The target is a bacterial YCII-related domain-containing protein.

Target sequence: MYFSILIYGEDGAWEQLPPEEQQKVMEGHKALQKALGERGPFATAKLMGASAAVTLQPVTEGADALVLDGPFADTKERFLGFYGAEFEDLDEAIRFARFLSSAYARIEVRPVEWAGGVLAQEA

Starting minibinder sequence: MDELTEEELDQMQDQIMRYWFGLELDEELLREHYERVAEFVDEGSPRVVRIYRQLKQILEQLQ

Modelled complex:
């Protein structure tokens, strides 16, 4: 079964972390990617800051979406990136997601209903 | 006797993580890592192939 591991954080929170805590976060990502890579293929991406985003508004029938500057969520926490990988169950997915645990980010683990496409350059 | 060690791959991954988190980079070291891992990609483990692709993507973005 495929799961998403979704990463959220507040604007500026990364830059405010002491270097020691930043190192722990990076080591967590390194360890997670090493462990996932030993099991098979996985997907991951880190998004650029929310200031690089635009939002397309919902449409009514026959209209083009309005394009607004910035992310759609008017909250402090921004979607920062994700992992996608196959796990036996939710408990296993949580165990792997714990590599990313920190005071810096909130981690949401959710099963994937269906998936397709590629993010990385193929071989 | 020439093969990539796990320690070498760990060092390459450290530089990849530094790039992704916006920390100061050694671009010359990234190029050396890319050239080193590229020697093994054809018969490389999944980890070797992934690190090769990640370094390639980073170097393309730096151009």
């Amino acid at each position: 079964m495929y799961f998403s591991i979704l990463i959220y954080g507040e604007d500026g929170a990364w830059e405010q972390l002491p270097p020691e805590e930043q190192q722990k976060v990076m080591e967590g990502h390194k360890a997670l990617q090493k462990a996932l890579g030993e099991r098979g293929p996985f997907a991951t991406a880190k998004l650029m800051g929310a200031s690089a985003a635009v939002t397309l508004q919902p449409v009514t029938e026959g209209a083009d979406a309005l394009v607004l500057d910035g992310p759609f969520a008017d909250t402090k926490e921004r979607f920062l990136g994700f992992y996608g990988a196959e796990f036996e169950d939710l408990d296993e997915a949580i165990r792997f997601a714990r590599f990313l645990s920190s005071a810096y980010a909130r981690i949401e683990v959710r099963p994937v209903e269906w998936a397709g496409g590629v993010l990385a350059q193929e071989a | 006797m020439d093969e990539l060690t796990e320690e070498e791959l760990d060092q390459m991954q450290d530089q990849i993580m530094r790039y992704w988190f916006g920390l100061e980079l050694d671009e010359e070291l990234l190029r050396e890592h890319y050239e080193r891992v590229a020697e093994f990609v054809d018969e490389g483990s999944p980890r070797v192939v992934r690190i090769y692709r990640q370094l390639k993507q980073i170097l393309e973005q730096l151009q």

Every structure and every change in binding described here is a computer prediction, and none is a laboratory measurement.

## Round 1: E60->Q

Under E60->Q, the predicted affinity of this binder does not really move. The mutation takes a negative charge off the binder's third helix while keeping the side chain's size. The model cannot place the binder reliably before or after, so we have no contacts to interpret. The starting sequence stays as our working design.

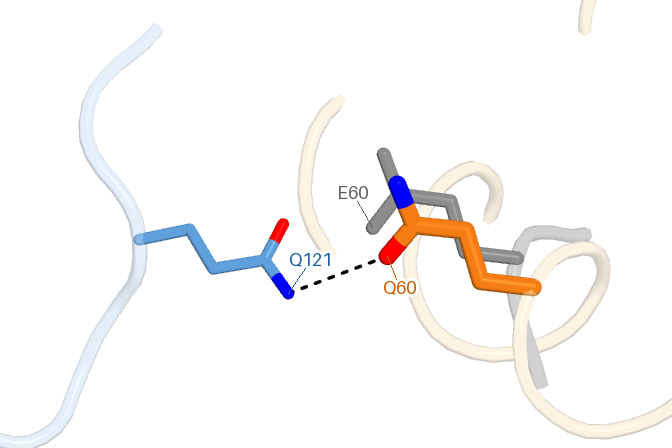
E60->Q with target Q121, showing the old side chain in gray, the new one in orange and the target in blue. Throughout, dashed lines are the polar contacts of just the one model drawn; some don't hold up in repeat predictions, and the text doesn't count them.

## Round 2: F21->H

The thing to know about F21->H is that it weakens the predicted interaction with the target. A hydrophobic ring in the binder's first helix becomes smaller and more polar. Perhaps this position needs the larger, greasier ring, but without a dependable binding mode that is a guess. We keep F21.

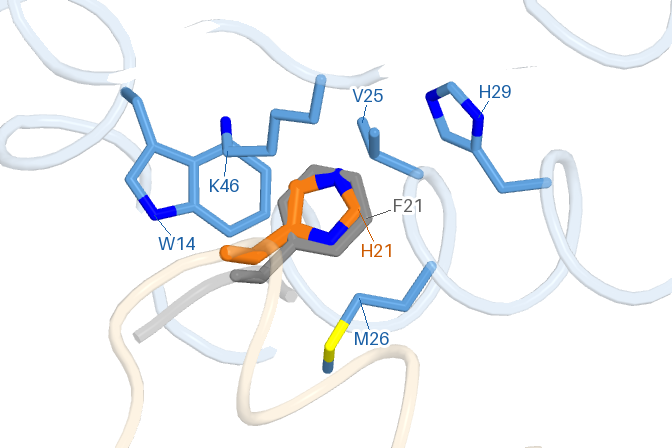
F21->H with target residues W14, V25, M26, H29 and K46.

## Round 3: P46->N + R53->N

P46->N + R53->N seems to leave the computed affinity intact. Both mutations put a small polar amide in helix 3, and the second removes a positive charge. The binder still has no settled place on the target, so we learn little about either position, and neither mutation goes forward.

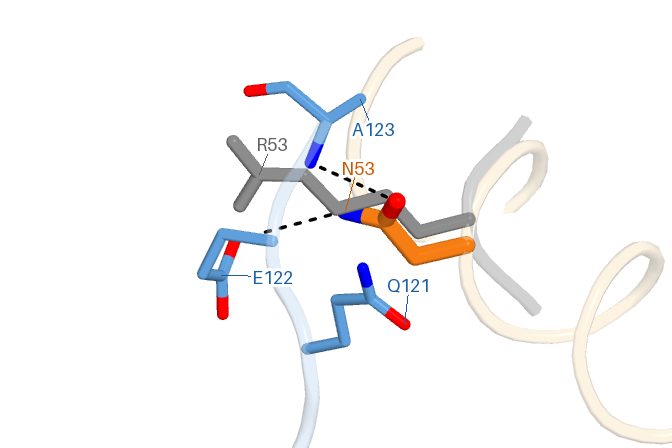
R53->N with target residues Q121, E122 and A123.

## Round 4: D14->Q

The model suggests that D14->Q leaves affinity for the target lower than before. Helix 1 trades a short acid for a longer, neutral side chain. The charge may be useful, though the placement is too uncertain to point to a partner for it. D14 stays.

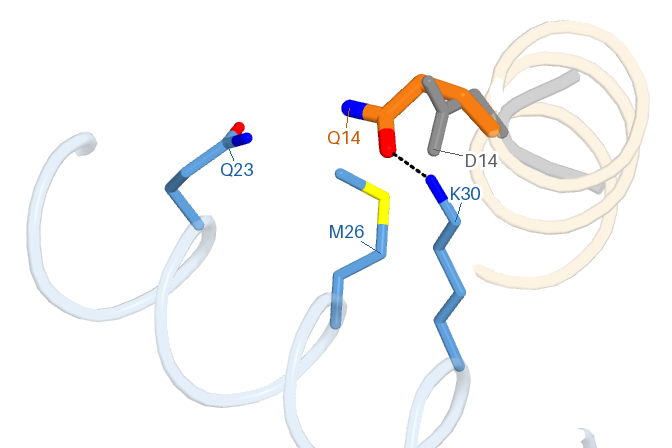
D14->Q with the target's Q23, M26 and K30.

## Round 5: Q13->H

As a result of Q13->H, predicted affinity increases. For the first time the model settles on a binding mode, and we can look at contacts. The new histidine, in helix 1, rests against target K30 and forms a hydrogen bond with target Q33.

Why might histidine suit this spot? Its ring offers a flat face to the lysine's hydrocarbon stem and a polar edge to the glutamine, and it is less flexible than the side chain it replaces. H13 joins the working design.

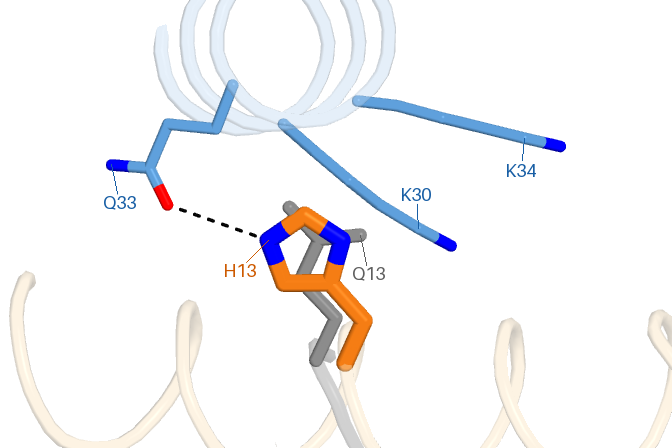
Q13->H with target residues K30, Q33 and K34.

## Round 6: P46->S

Here P46->S keeps predicted binding about steady. At this stage the proline, in helix 3, has no consistent contact with the target, and serine only grazes target G37. Elsewhere, binder F21 picks up target V25, while binder D10, M17 and R18 lose contacts with target K30, Q33 and M26, respectively. The reshuffle brings no clear benefit, and we keep the proline.

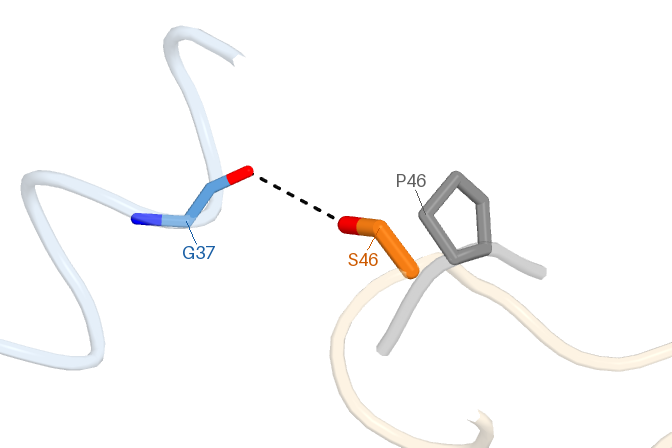
P46->S with the target's G37.

## Round 7: H13->K

Under H13->K, the computed affinity of this binder moves downward. Histidine has its contacts with target K30 and Q33, whereas with lysine the whole placement becomes uncertain again. A plausible reading is that we have given up a useful ring and put a positive charge near two target lysines, K30 and K34. The working design keeps H13.

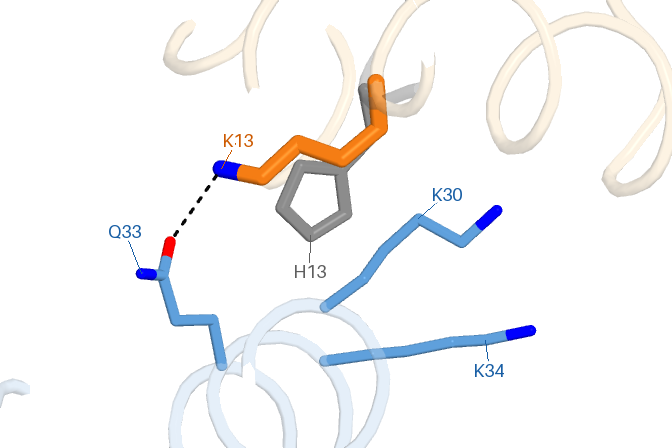
H13->K with the target's K30, Q33 and K34.

## Round 8: F21->Y + R50->F

The thing to know about F21->Y + R50->F is that the pair strengthens the modelled interaction with the target. In helix 1, F21 lies against target W14, M26 and H29. Tyrosine keeps the first two and exchanges H29 for K46. In helix 3, R50 touches only target F42, while phenylalanine reaches Q33 and T44 as well.

The surroundings adjust too. Binder H13 now leans on target Q33 and binder D14 on target K30, although binder R18 leaves target M26 and binder E6 ends up near another acid, target E38. A flat, uncharged ring at position 50 may cover the surface around target F42 better than arginine does, but we cannot divide the credit between the mutations. Both enter the working design.

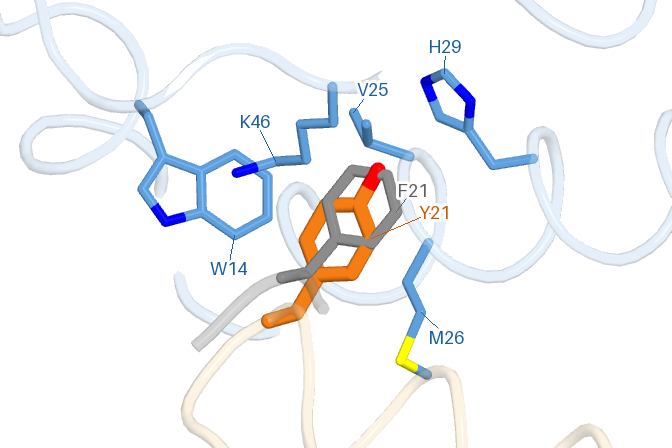
F21->Y with target residues W14, V25, M26, H29 and K46.

## Round 9: P46->L + R47->L

P46->L + R47->L seems to leave predicted affinity intact. In helix 3, P46 by now sits against target G37, G40 and P41, and leucine does the same. Its neighbor R47 lies on target K34 and G37, with a hydrogen bond from its backbone to that of G37.

L47 keeps that packing and loses the hydrogen bond, but it also removes a positive charge from beside target K34, so the effects may cancel. Meanwhile binder D10 moves its salt bridge from target K34 to K30. We take neither leucine forward.

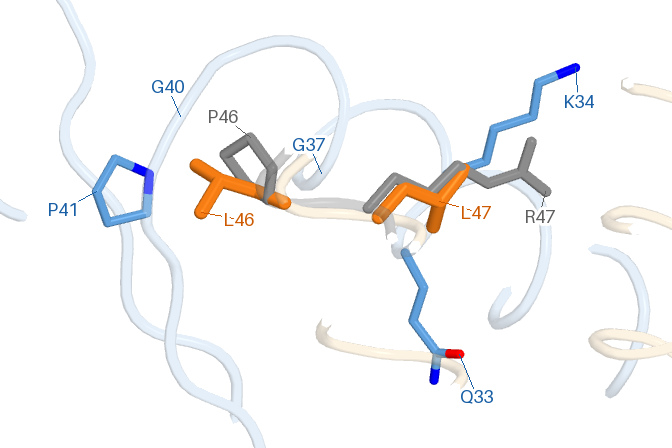
P46->L + R47->L with target residues Q33, K34, G37, G40 and P41.

## Round 10: F50->L

The model suggests that F50->L leaves affinity for the target far lower than before. Phenylalanine spans target Q33, F42 and T44, and with leucine the binder can no longer be placed reliably. Since leucine is also hydrophobic, greasiness alone appears insufficient. The breadth of the ring probably matters, so F50 stays.

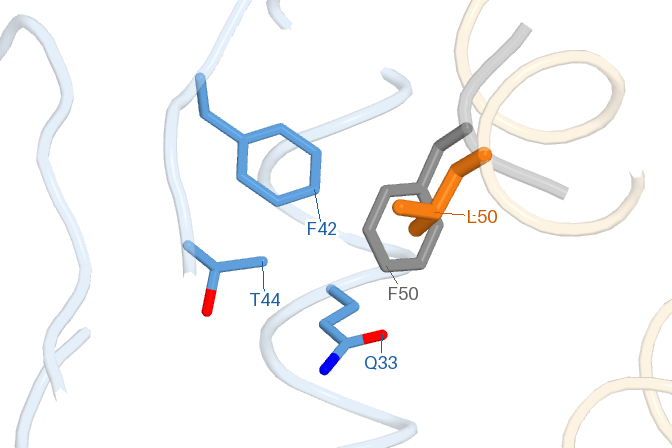
F50->L with the target's Q33, F42 and T44.

## Round 11: H13->W + M17->Y

As a result of H13->W + M17->Y, expected affinity decreases sharply. These positions are one turn apart on helix 1, where H13 meets target K30 and Q33, and M17 nestles against target M26, H29 and K30. With two bulkier side chains, the model loses its clear binding mode. Crowding is a reasonable explanation, though either mutation could be responsible, and we drop both.

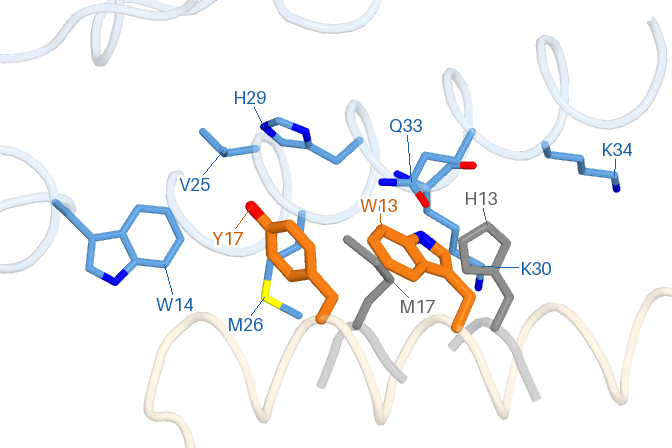
H13->W + M17->Y with target residues W14, V25, M26, H29, K30, Q33 and K34.

## Round 12: E6->Y

Here E6->Y keeps modelled binding roughly steady. E6, early in helix 1, sits near target E38, so you might expect removing its charge to help. But tyrosine only brushes E38, and binder Y21 loses touch with target K46. The repulsion may be minor, or its relief may be offset by that loss. We stay with E6.

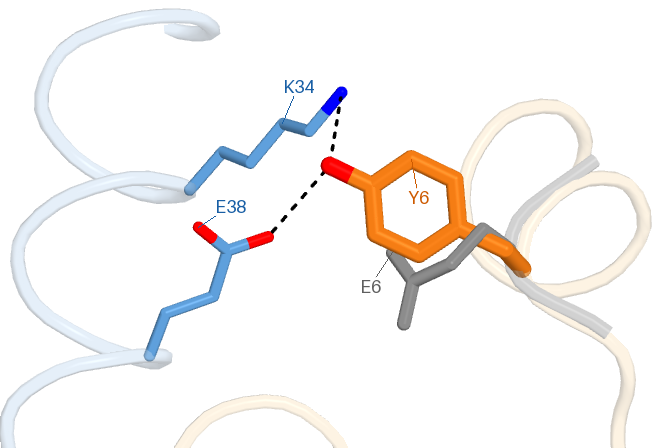
E6->Y with target residues K34 and E38.

## Round 13: R47->D

Under R47->D, the predicted affinity of this binder moves downward. An acid near target K34 sounds attractive, yet aspartate forms no salt bridge with it. It hardly reaches target G37, and arginine's packing on K34 and backbone hydrogen bond to G37 are gone.

Binder E6 does pair with target K34 as binder D10 switches to target K30, but that apparently fails to compensate. Covering this surface seems to count for more than matching its charge. R47 is retained.

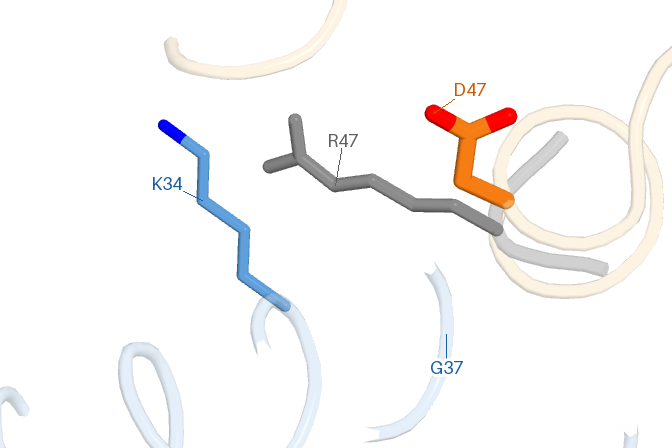
R47->D with the target's K34 and G37.

## Round 14: R47->K + R53->K

The thing to know about R47->K + R53->K is that it weakens the computed interaction with the target. Both helix 3 positions keep their charge, but neither lysine holds a consistent contact. Position 47 lets go of target K34 and G37, and position 53 loses its packing and salt bridge with target E122. Binder P46 also slips off target G40 and P41.

Arginine's broad, flat tip may offer something that lysine lacks, though we cannot say at which site it matters more. The working design is unchanged.

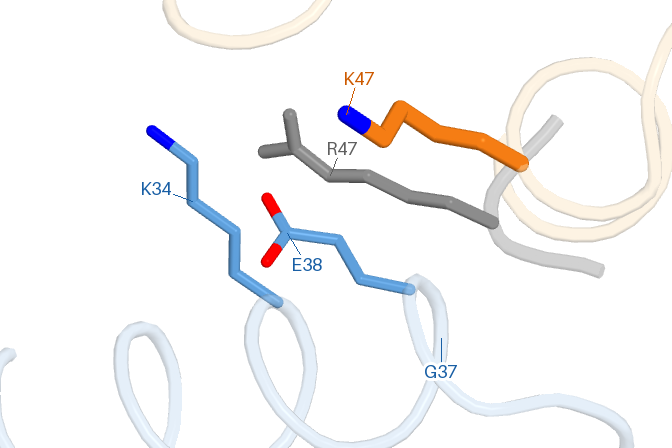
R47->K with target residues K34, G37 and E38.

## Round 15: R47->Y

R47->Y seems to enhance predicted affinity. Tyrosine keeps the packing against target K34 and G37, preserves the backbone hydrogen bond to G37, and adds a contact with target Q33. The likely advantage is a broad side chain that lies along the target helix without bringing a positive charge up to K34.

On helix 1, D10 shifts its salt bridge from target K34 to K30, and D14 stops packing against that lysine while remaining paired with its charge. Y47 goes into the working design.

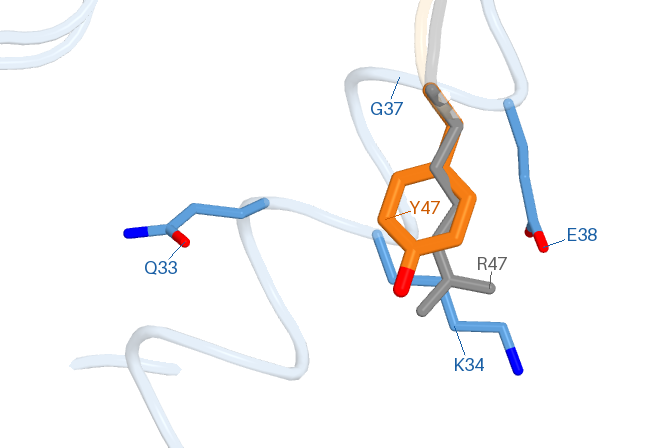
R47->Y with target residues Q33, K34, G37 and E38.

## Round 16: D10->P

The model suggests that D10->P leaves affinity for the target lower than before. Aspartate's salt bridge with target K30 gives way to a glancing touch. Proline also lacks the backbone hydrogen that a helix relies on, so the cost could come from the lost charge pair, from strain in helix 1, or from both. We keep D10.

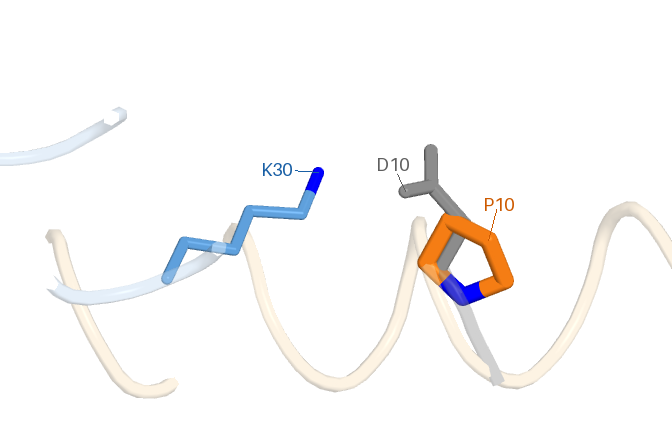
D10->P with the target's K30.

## Round 17: H13->M + Y47->I

As a result of H13->M + Y47->I, predicted affinity decreases a great deal. Methionine still lies on target K30 and Q33 and even reaches K34, but it lacks histidine's hydrogen bond to Q33. Isoleucine holds on to target K34 and G37 while losing both the Q33 contact and the backbone bond to G37.

A new hydrogen bond from binder Y21 to target H29 does not rescue the design. Both mutations take something away from target Q33, which may explain the drop, but their shares are unknown. Neither is kept.

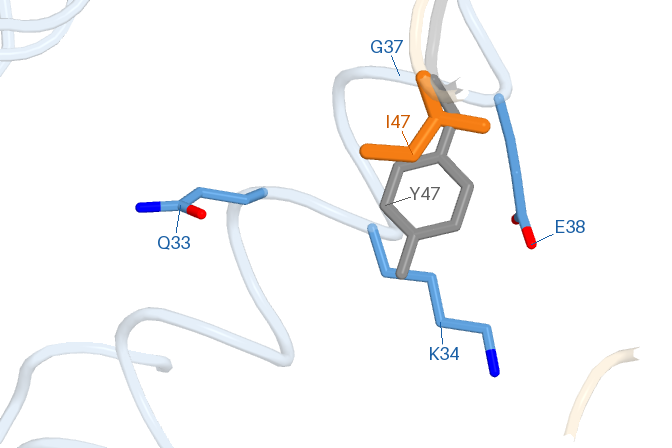
Y47->I with the target's Q33, K34, G37 and E38.

## Round 18: Y47->V

Here Y47->V lowers predicted binding by a wide margin. Valine touches target G37 and E38 but gives up Q33, K34 and the backbone hydrogen bond. Binder M17 gains a contact with target Q33, evidently too little to compensate.

This time position 47 changes alone, so we can assign the loss to it. Valine is probably too short to cover the patch, and branching next to the backbone tends to suit helices poorly. Y47 stays.

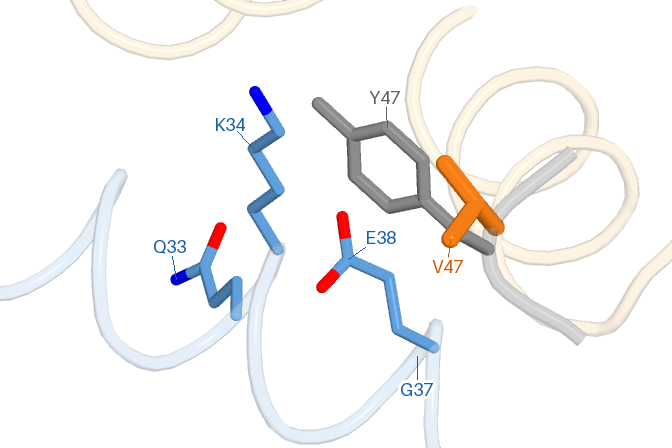
Y47->V with target residues Q33, K34, G37 and E38.

## Round 19: D14->E

Under D14->E, the modelled affinity of this binder hardly moves. Glutamate is one carbon longer and makes the same salt bridge from helix 1 to target K30. Nearby, binder D10 gains a backbone hydrogen bond with that lysine, and binder M17 loses contact with target M26. Either acid seems to serve, which fits the earlier decline with neutral glutamine. The working design keeps D14.

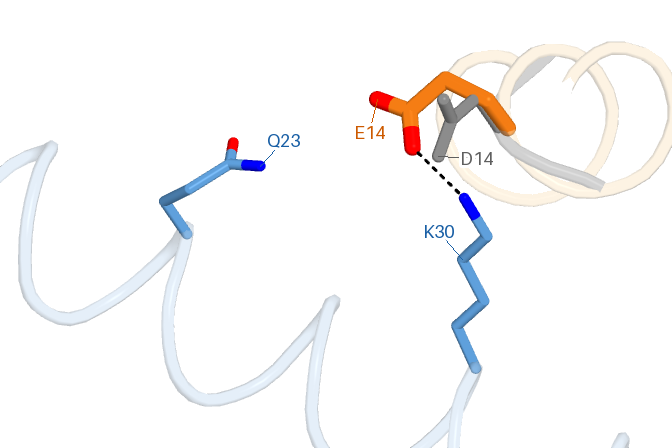
D14->E with the target's Q23 and K30.

## What this target wants from a binder

The best design overall carries Q13->H + F21->Y + R47->Y + R50->F. It is predicted to bind far better than the starting sequence, and the model is confident about its interface.

Final sequence: MDELTEEELDQMHDQIMRYWYGLELDEELLREHYERVAEFVDEGSPYVVFIYRQLKQILEQLQ

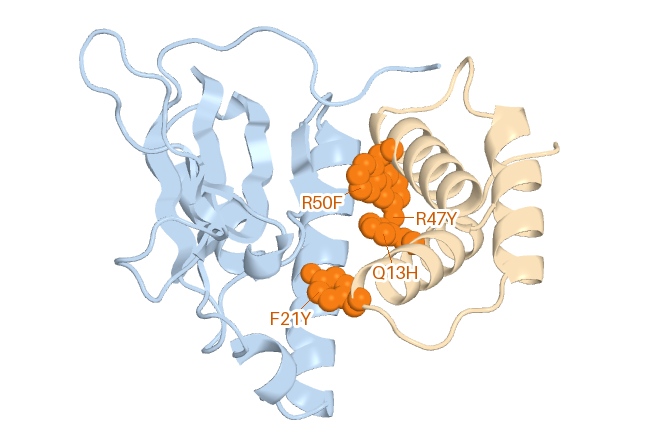
The final complex, with the target in pale blue, the binder in pale orange and the side chains that differ from the start as orange spheres.

The predictions favor an interface carried by two binder helices. On helix 1, they favor acids at positions 10 and 14 to pair with target K30, and histidine at 13 to rest on that lysine and hydrogen-bond to target Q33. Further along, binder M17, Y21 and the loop residue L23 gather around target M26, with Y21 also reaching target W14 and K46. Position 21 appears to want a ring like tyrosine's or phenylalanine's.

On helix 3, they favor aromatic side chains at 47 and 50. Tyrosine at 47 covers target Q33, K34 and G37, and phenylalanine at 50 covers target Q33, F42 and T44. Binder position 46 touches the target but seems tolerant, as does position 6 on helix 1.

As for what to avoid, the predictions go against leucine at 50, aspartate or valine at 47, lysine at 13, histidine at 21, and replacing the acids with proline at 10 or glutamine at 14. They also disfavor three changes seen only as pairs: bulkier rings at 13 and 17, lysines at 47 and 53, and methionine at 13 with isoleucine at 47. Above all, they favor rings gathered around target Q33 and negative charge beside target K30.